A nanobody against a bacterial peroxiredoxin

The target, a peroxiredoxin from the Terrabacteria group: MTGKAVISLTTGLEDPERVTVAFLVAVGAAEEGRPTLMFLTKEAVRLVVPGTATGTACTGCPPLETLMKRYRAAGGTYLACPICVDAKGLDGTGFIDGAEVGGTVPMWRWIGDEGATTFSY

The starting binder, a nanobody of 117 residues: QVQLVESGGGLVQSGDSLRLSCTASGRTSRFYLMGWYRQAPGKRRELVADIFKYGGTRYADSVKGRFTISRDNTKDTVYLQMNSLKPEDTAVYYCNAIADVSDEEYWGKGTQVTVSS

The two are predicted to dock like this:
């Protein structure tokens, strides 16, 4: 029996350790077979721009790009907040596979009546 | 003020096709998500299909392979192609749209689809 997980991430690569921990939790959920969604706001929306994670590995950490590949391979998806995407001058045309521009309405509908275990970073 | 106007509903026989369309009118609007919900008598409103601005789609399991959602961002229009219709598809179909930036949600008034056996 696997319940859904939502990882809310507001931090981008200004704090690569926090981002790495968020992805370790997200990978853990997705690889256990949980439907898993990362809801990205503020600087975190940049993480779904191709190439942004390349070369990021804090001391003693797995490479972030490797974690992101594992996450997607396990079926993990992303919603990047539209307000934040717009404020950063981005659009969703070039986002990585599994990422869409979407706010809280599709997130809550994804959670549905079943609910989700949530983590915030 | 944004209004969603559905068209294309009607009475058809089992196995037939229908195409629904929904156009947003009013002030200039951008929608990151548009879609179709349906409600049969005595049942909850359920997602049929939705489509994100950049093309990601979701379908209810009961319609996968039979229904296709598409959108024309230049016309603020979403379409639902419904093939191989079954009596179980009988419902009022509602257009739904979620505005970019404001995150405001809009609903159409609904269009009846009736599939006779």

Residues are numbered sequentially along each chain, not by an antibody scheme. The site combines helical target residues (P82, T104, V105, P106, R109, W110), strand residues (L79, E100, V101) and the loops at D91 to T93 and G102 to G103. At the start, binder Y32, L33 and F52 gather around target P106, and binder Y54 lies against the D91 loop. Binder Y37, N96 and E105 make polar contacts with target R109, while binder D103 hydrogen-bonds to target T104.

Nothing here is measured in a laboratory: structures and outcomes alike are computed. Every mutation is in the binder, and each trial is built on and compared with the incumbent, the best design so far.

Trial 1. The predicted binding call for V101→Y is no change. In CDR3, the valine only grazes target P82, I83 and D86. The tyrosine reaches further, resting on I83 and donating a hydrogen bond to D86. These added contacts bring no evident benefit, and the starting design remains the incumbent.

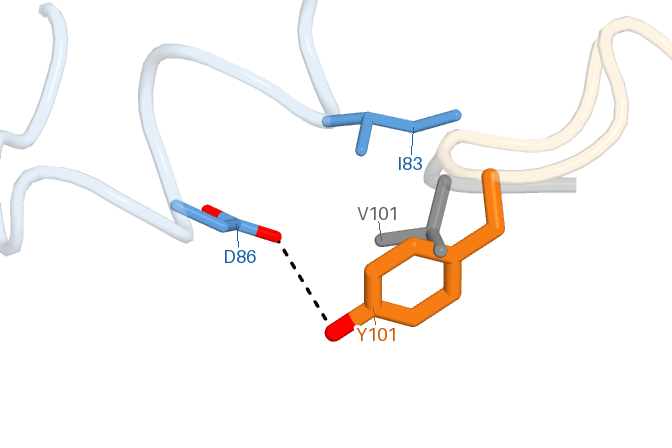
Binder V101→Y beside target I83 and D86, with the old side chain in gray, the new one in orange and target residues in blue. Each close-up shows one of several predicted models, with close polar atoms joined by dashes; a bond that most other predictions lack is treated as absent in the text.

Trial 2. The R30→T + F52→H + E105→K variant is predicted to bind far less avidly than the incumbent. It cannot be placed reliably on the target. Binder R30 has little contact to lose, but F52 covers target L79, E100 and P106, and E105 forms a salt bridge with target R109. A more polar ring at 52 and a positive charge facing the arginine are both plausible liabilities.

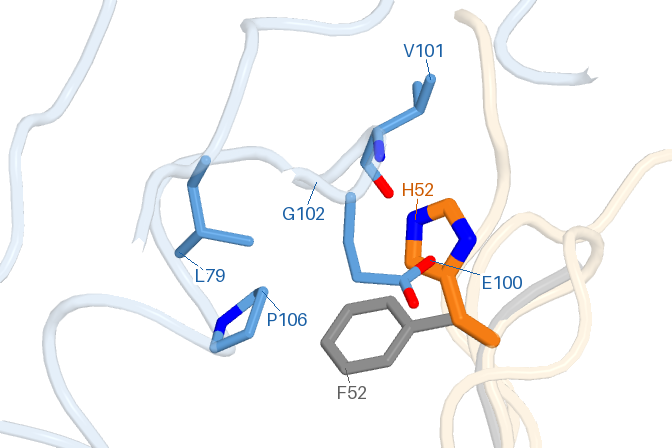
Binder F52→H, laid onto the earlier design's pose, with target L79, E100, V101 and P106.

Trial 3. The binder bearing R30→K + D103→K badly underperforms the incumbent in the prediction. No dependable binding geometry emerges. The exchange at 30 is conservative, whereas CDR3 residue D103 hydrogen-bonds to both the backbone and side chain of target T104. Lysine cannot accept hydrogen bonds as a carboxylate does, making it the likelier cause, although neither mutation is tested alone.

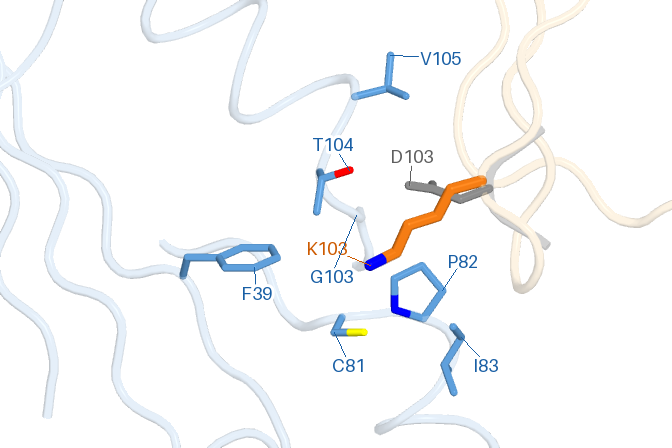
Binder D103→K, laid onto the earlier design's pose, with target P82, G103, T104 and V105.

Trial 4. The R30→K + F52→I + G56→N variant probably binds less strongly, according to the model. The binder shifts: I52 touches target V101 instead of L79, E100 and P106, and position 56 loses its backbone hydrogen bond to target E100. Binder K53 and Y54 find target D86, but Y32 and L33 leave target P106, and N96 releases target R109. The new position seems a poor exchange for the old.

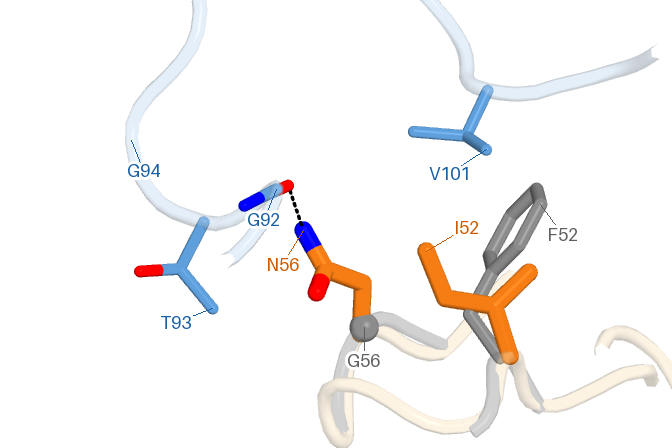
Binder F52→I + G56→N near target G92, T93 and V101, with the old binder laid onto the new pose.

Trial 5. As modelled, Y54→F is a loss for binding. This CDR2 tyrosine lies against target D91, G92, T93 and V101, while phenylalanine keeps only G92 and T93. The hydroxyl has no identified hydrogen bond, so the cost may come from a less complete fit against the loop.

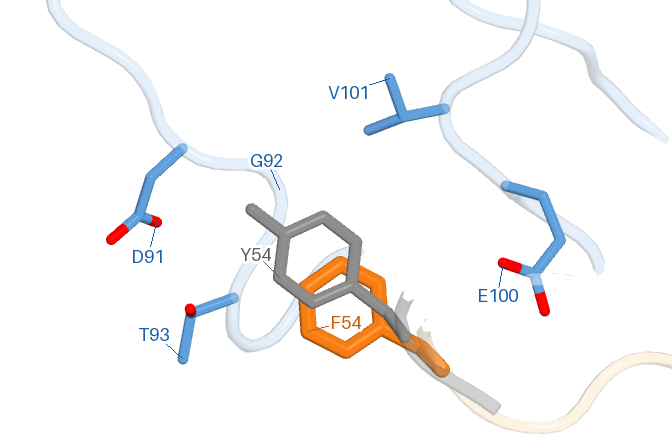
Binder Y54→F with target D91, G92, T93 and V101.

Trial 6. Consider Y54→F + R58→I, which is predicted to improve binding. In CDR2, R58 hardly reaches target W110, whereas isoleucine lays a nonpolar surface against the indole. The backbones of binder F54 and G55 now hydrogen-bond to target E100, and binder D50 pairs with target R109, though the salt bridge from binder R44 to target D113 is lost. Since Y54→F alone is unfavorable, R58→I makes the difference here. Both mutations pass into the new incumbent.

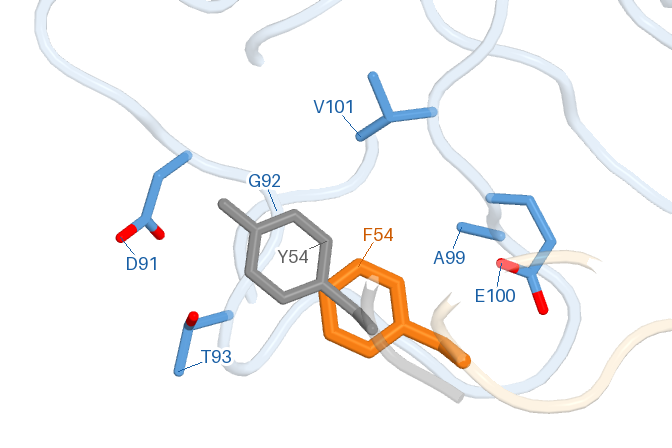
Binder Y54→F with target G92, T93, E100 and V101.

Trial 7. The computed binding call for F52→Y + D100→S + V101→Y is a large loss. The model finds no convincing arrangement of the complex. Of the residues replaced, only F52 is well engaged, with target L79, E100 and P106; binder D100 and V101 contribute little. The old contacts do not explain so large a fall.

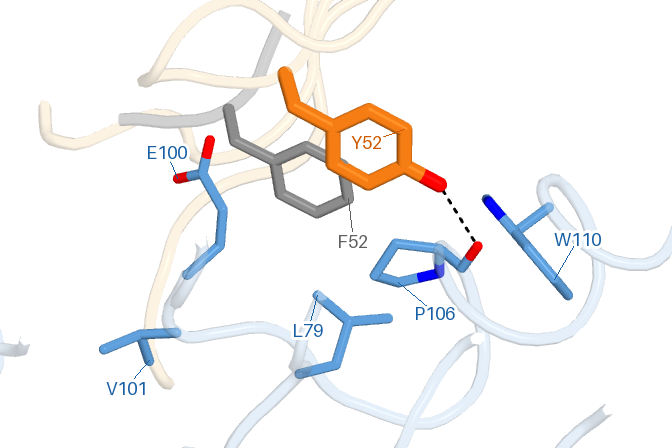
Binder F52→Y with target L79, E100, P106 and W110.

Trial 8. The Y32→W + G56→Y + E105→W variant is expected to bind much less avidly than the incumbent. Its placement is uncertain. In CDR1, Y32 already fits among target P82, V101, G102 and P106, and binder G56 brings its backbone up to target E100, so larger side chains may crowd either spot. Tryptophan at 105 also removes the charge that pairs with target R109.

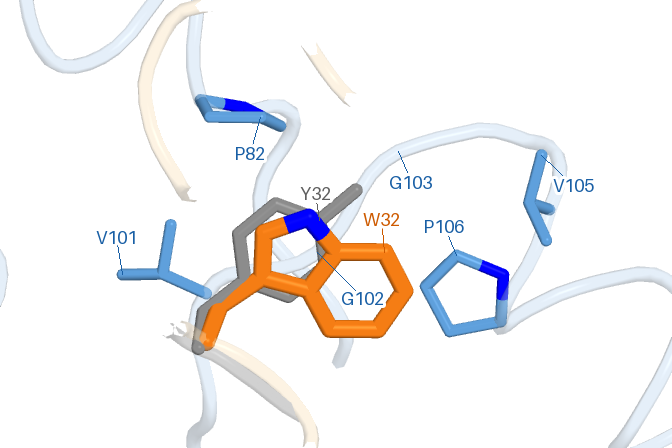
Binder Y32→W, laid onto the earlier design's pose, with target P82, V101, G102 and P106.

Trial 9. The binder bearing Y32→K + G56→R + I98→L falls far short of the incumbent in the prediction. It settles into no trustworthy position. Lysine puts a charge where Y32 meets a largely nonpolar patch, arginine adds bulk at 56, and leucine reshapes the CDR3 contact with target V105 and R109. Any of these could be responsible.

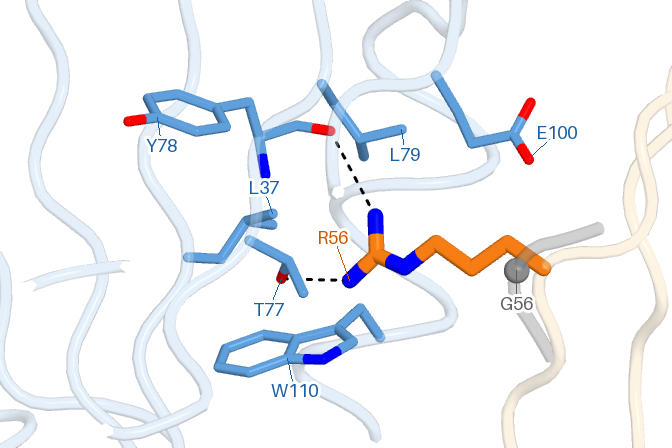
Binder G56→R with target T77, L79, E100 and W110.

Trial 10. The Y32→V + F52→Y + D100→S variant probably binds more strongly, by the model's estimate. Binder V32 gives up target P82 but keeps V101, G102 and P106. Binder Y52 stays against P106 and adds a hydrogen bond to its backbone, while S100 skims target P82. Trial 7 shares the mutations at 52 and 100, so their effect evidently depends on the residues at 32 and 101; perhaps the smaller valine relieves crowding. This variant becomes the incumbent.

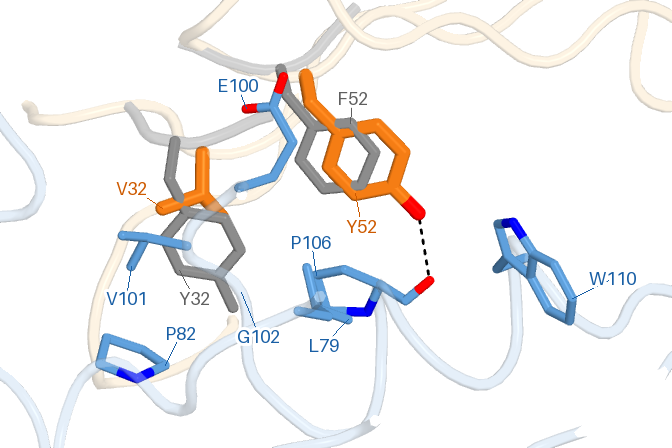
Binder Y32→V + F52→Y with target P82, V101, G102 and P106.

Trial 11. On the computed evidence, Y52→L + S100→I is a severe loss for binding. No reliable complex is obtained. Leucine lacks both the ring that covers target P106 and the hydroxyl that bonds to its backbone. Isoleucine puts a branched, nonpolar group in place of a small, polar one. The trial cannot separate the two effects.

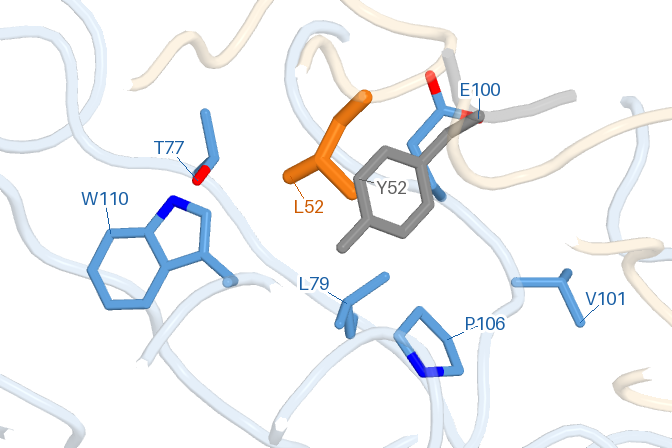
Binder Y52→L with target L79, E100, P106 and W110.

Trial 12. Consider G56→T + I98→V, which is predicted to leave binding about where it is. Binder G56 has no lasting contact in this incumbent, whereas threonine hydrogen-bonds to target E100 through both backbone and side chain. Binder V98 keeps target V105 and also touches P106. The extra contacts yield no clear gain, and the incumbent stands.

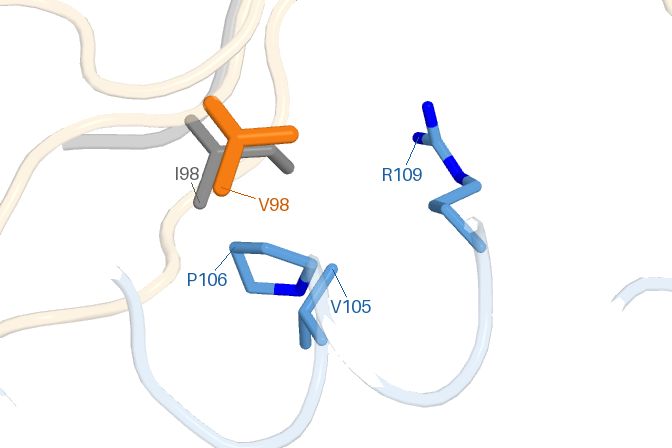
Binder I98→V with target V105, P106 and R109.

Trial 13. The predicted binding call for Y52→V is a large loss. This single mutation leaves the model unable to seat the binder with confidence. Valine is probably too short to cover target P106, and its side chain cannot form a hydrogen bond. Together with the histidine, isoleucine and leucine variants, it suggests that position 52 needs a large, mostly nonpolar ring.

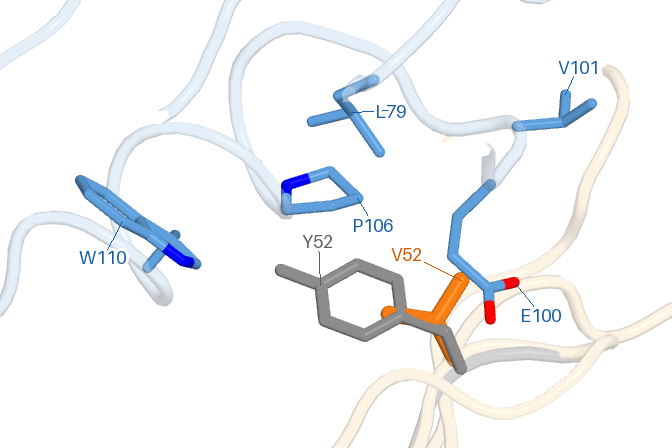
Binder Y52→V, laid onto the earlier design's pose, with target L79, E100, P106 and W110.

Trial 14. The S100→V variant is predicted to bind far less avidly than the incumbent. The serine only brushes target P82; valine gains a contact with target V101, while binder V32 loses target G102. These small changes hardly account for the size of the drop. Since isoleucine also appears in a poor variant, branched nonpolar side chains may disturb this part of CDR3.

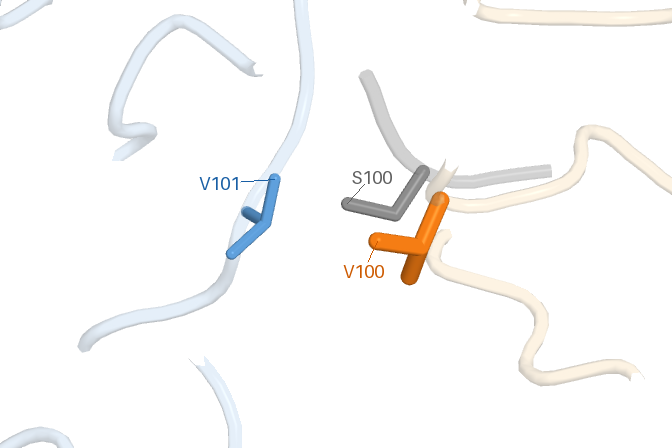
Binder S100→V beside target V101, with the old binder laid onto the new pose.

Trial 15. The binder bearing Y52→F + I58→L + V101→R performs like the incumbent in the prediction. Binder F52 loses the hydrogen bond but lies against target P106, R109 and W110, while L58 makes only glancing contact with W110. Binder R101 forms a salt bridge with target D86 and hydrogen bonds to the backbone of target L90 and D91. Gains and losses may cancel, and none of these mutations is kept.

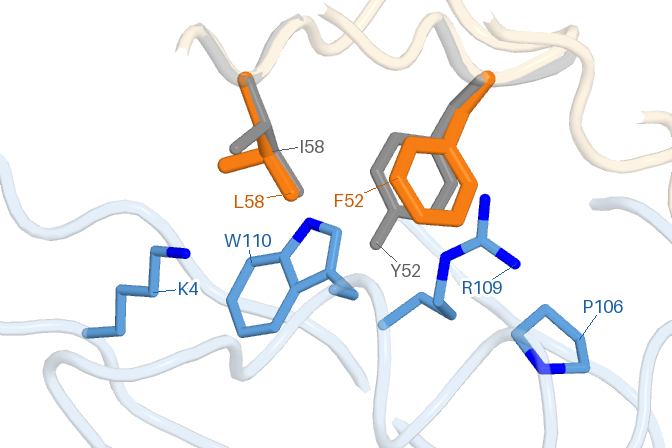
Binder Y52→F + I58→L near target P106, R109 and W110, with the old binder laid onto the new pose.

Trial 16. The V32→I + N96→H + I98→Y variant probably binds much less strongly, as modelled. Its position on the target is unresolved. All three mutations enlarge engaged residues: binder V32 against target V101, G102 and P106, binder N96 hydrogen-bonded to target R109, and binder I98 against target V105. Crowding is a reasonable inference, though no one mutation can be blamed.

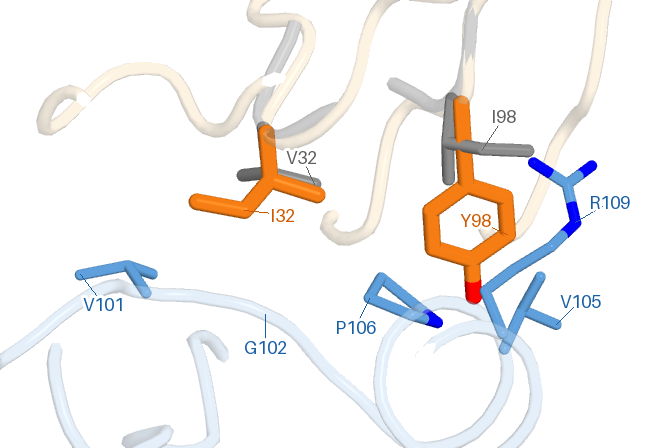
Binder V32→I + I98→Y, laid onto the earlier design's pose, with target V101, V105, P106 and R109.

Trial 17. By prediction, V101→Y is a gain for binding. The valine scarcely meets target P82, while the tyrosine rests against target V101. Binder S100 gains a hydrogen bond to target E100 and binder V32 also reaches it, as binder L33 leaves target P106 and F54 loses its packing against E100. The same mutation is neutral in trial 1, where the ring meets target I83 and D86, so its value appears to depend on the surrounding design. It joins the incumbent.

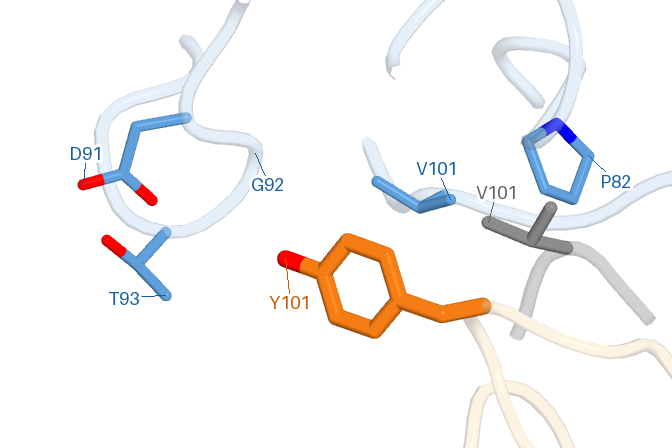
Binder V101→Y near target P82, D91 and V101, with the old binder laid onto the new pose.

Trial 18. Consider K53→S + G56→T + I98→V, which is expected to improve binding. In CDR2, K53 merely lies against target E100, whereas serine also hydrogen-bonds to it, and binder F54 regains its packing there. Binder T56 lightly touches target T77 and W110, and V98 keeps target V105. The latter two mutations are neutral together in trial 12, which points toward S53, but the incumbent has changed since, so the credit is uncertain. All three are kept.

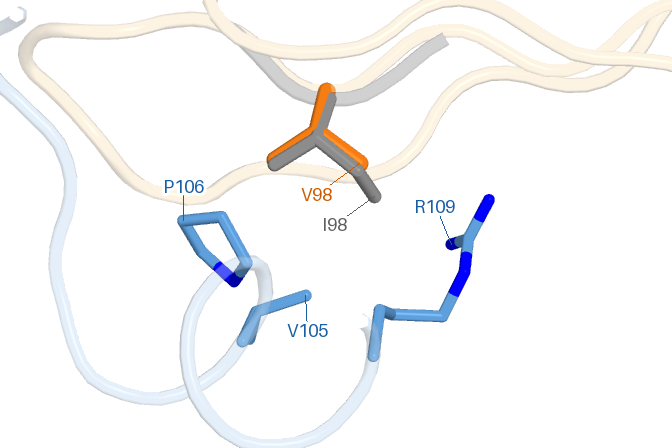
Binder I98→V with target V105, P106 and R109.

This last variant is the best overall, with a confidently modelled interface and predicted binding far better than the start. It carries Y32→V + F52→Y + K53→S + Y54→F + G56→T + R58→I + I98→V + D100→S + V101→Y.

The final sequence: QVQLVESGGGLVQSGDSLRLSCTASGRTSRFVLMGWYRQAPGKRRELVADIYSFGTTIYADSVKGRFTISRDNTKDTVYLQMNSLKPEDTAVYYCNAVASYSDEEYWGKGTQVTVSS

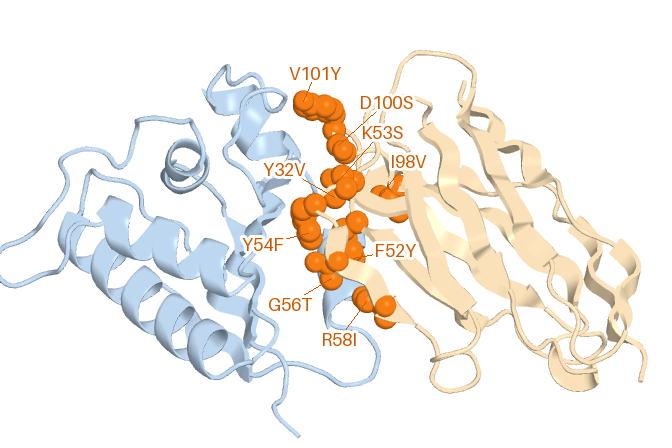
The whole final complex, with the target in pale blue, the binder in pale orange and the side chains that differ from the start as orange spheres.

The predictions favor a binder that covers the target's helical face with well-fitted nonpolar groups. That means an aromatic ring at binder 52 against target P106 and W110, with tyrosine also able to bond to their backbone; isoleucine at 58 against W110; and compact aliphatic residues at 32 and 98 against target P106 and V105. Along the target's strands, binder F54 covers T77, L79 and E100, and binder Y101 meets target V101.

The favored design also supplies partners for the target's charges. Target R109 is held by binder D50 and E105 through salt bridges and by Y37 and N96 through hydrogen bonds. Target E100 pairs with binder R30 and accepts hydrogen bonds from the small serines at 53 and 100. Binder D103 bonds to the target backbone from G103 to V105.

The clearest things to avoid, both tested singly, are valine at binder 52 and valine at 100. Less certainly, because they appear only in combinations, the predictions disfavor other aliphatic residues at those positions, lysine or tryptophan at 32, long or bulky side chains at 56, extra bulk at 96 and 98, and loss of the acids at 103 and 105.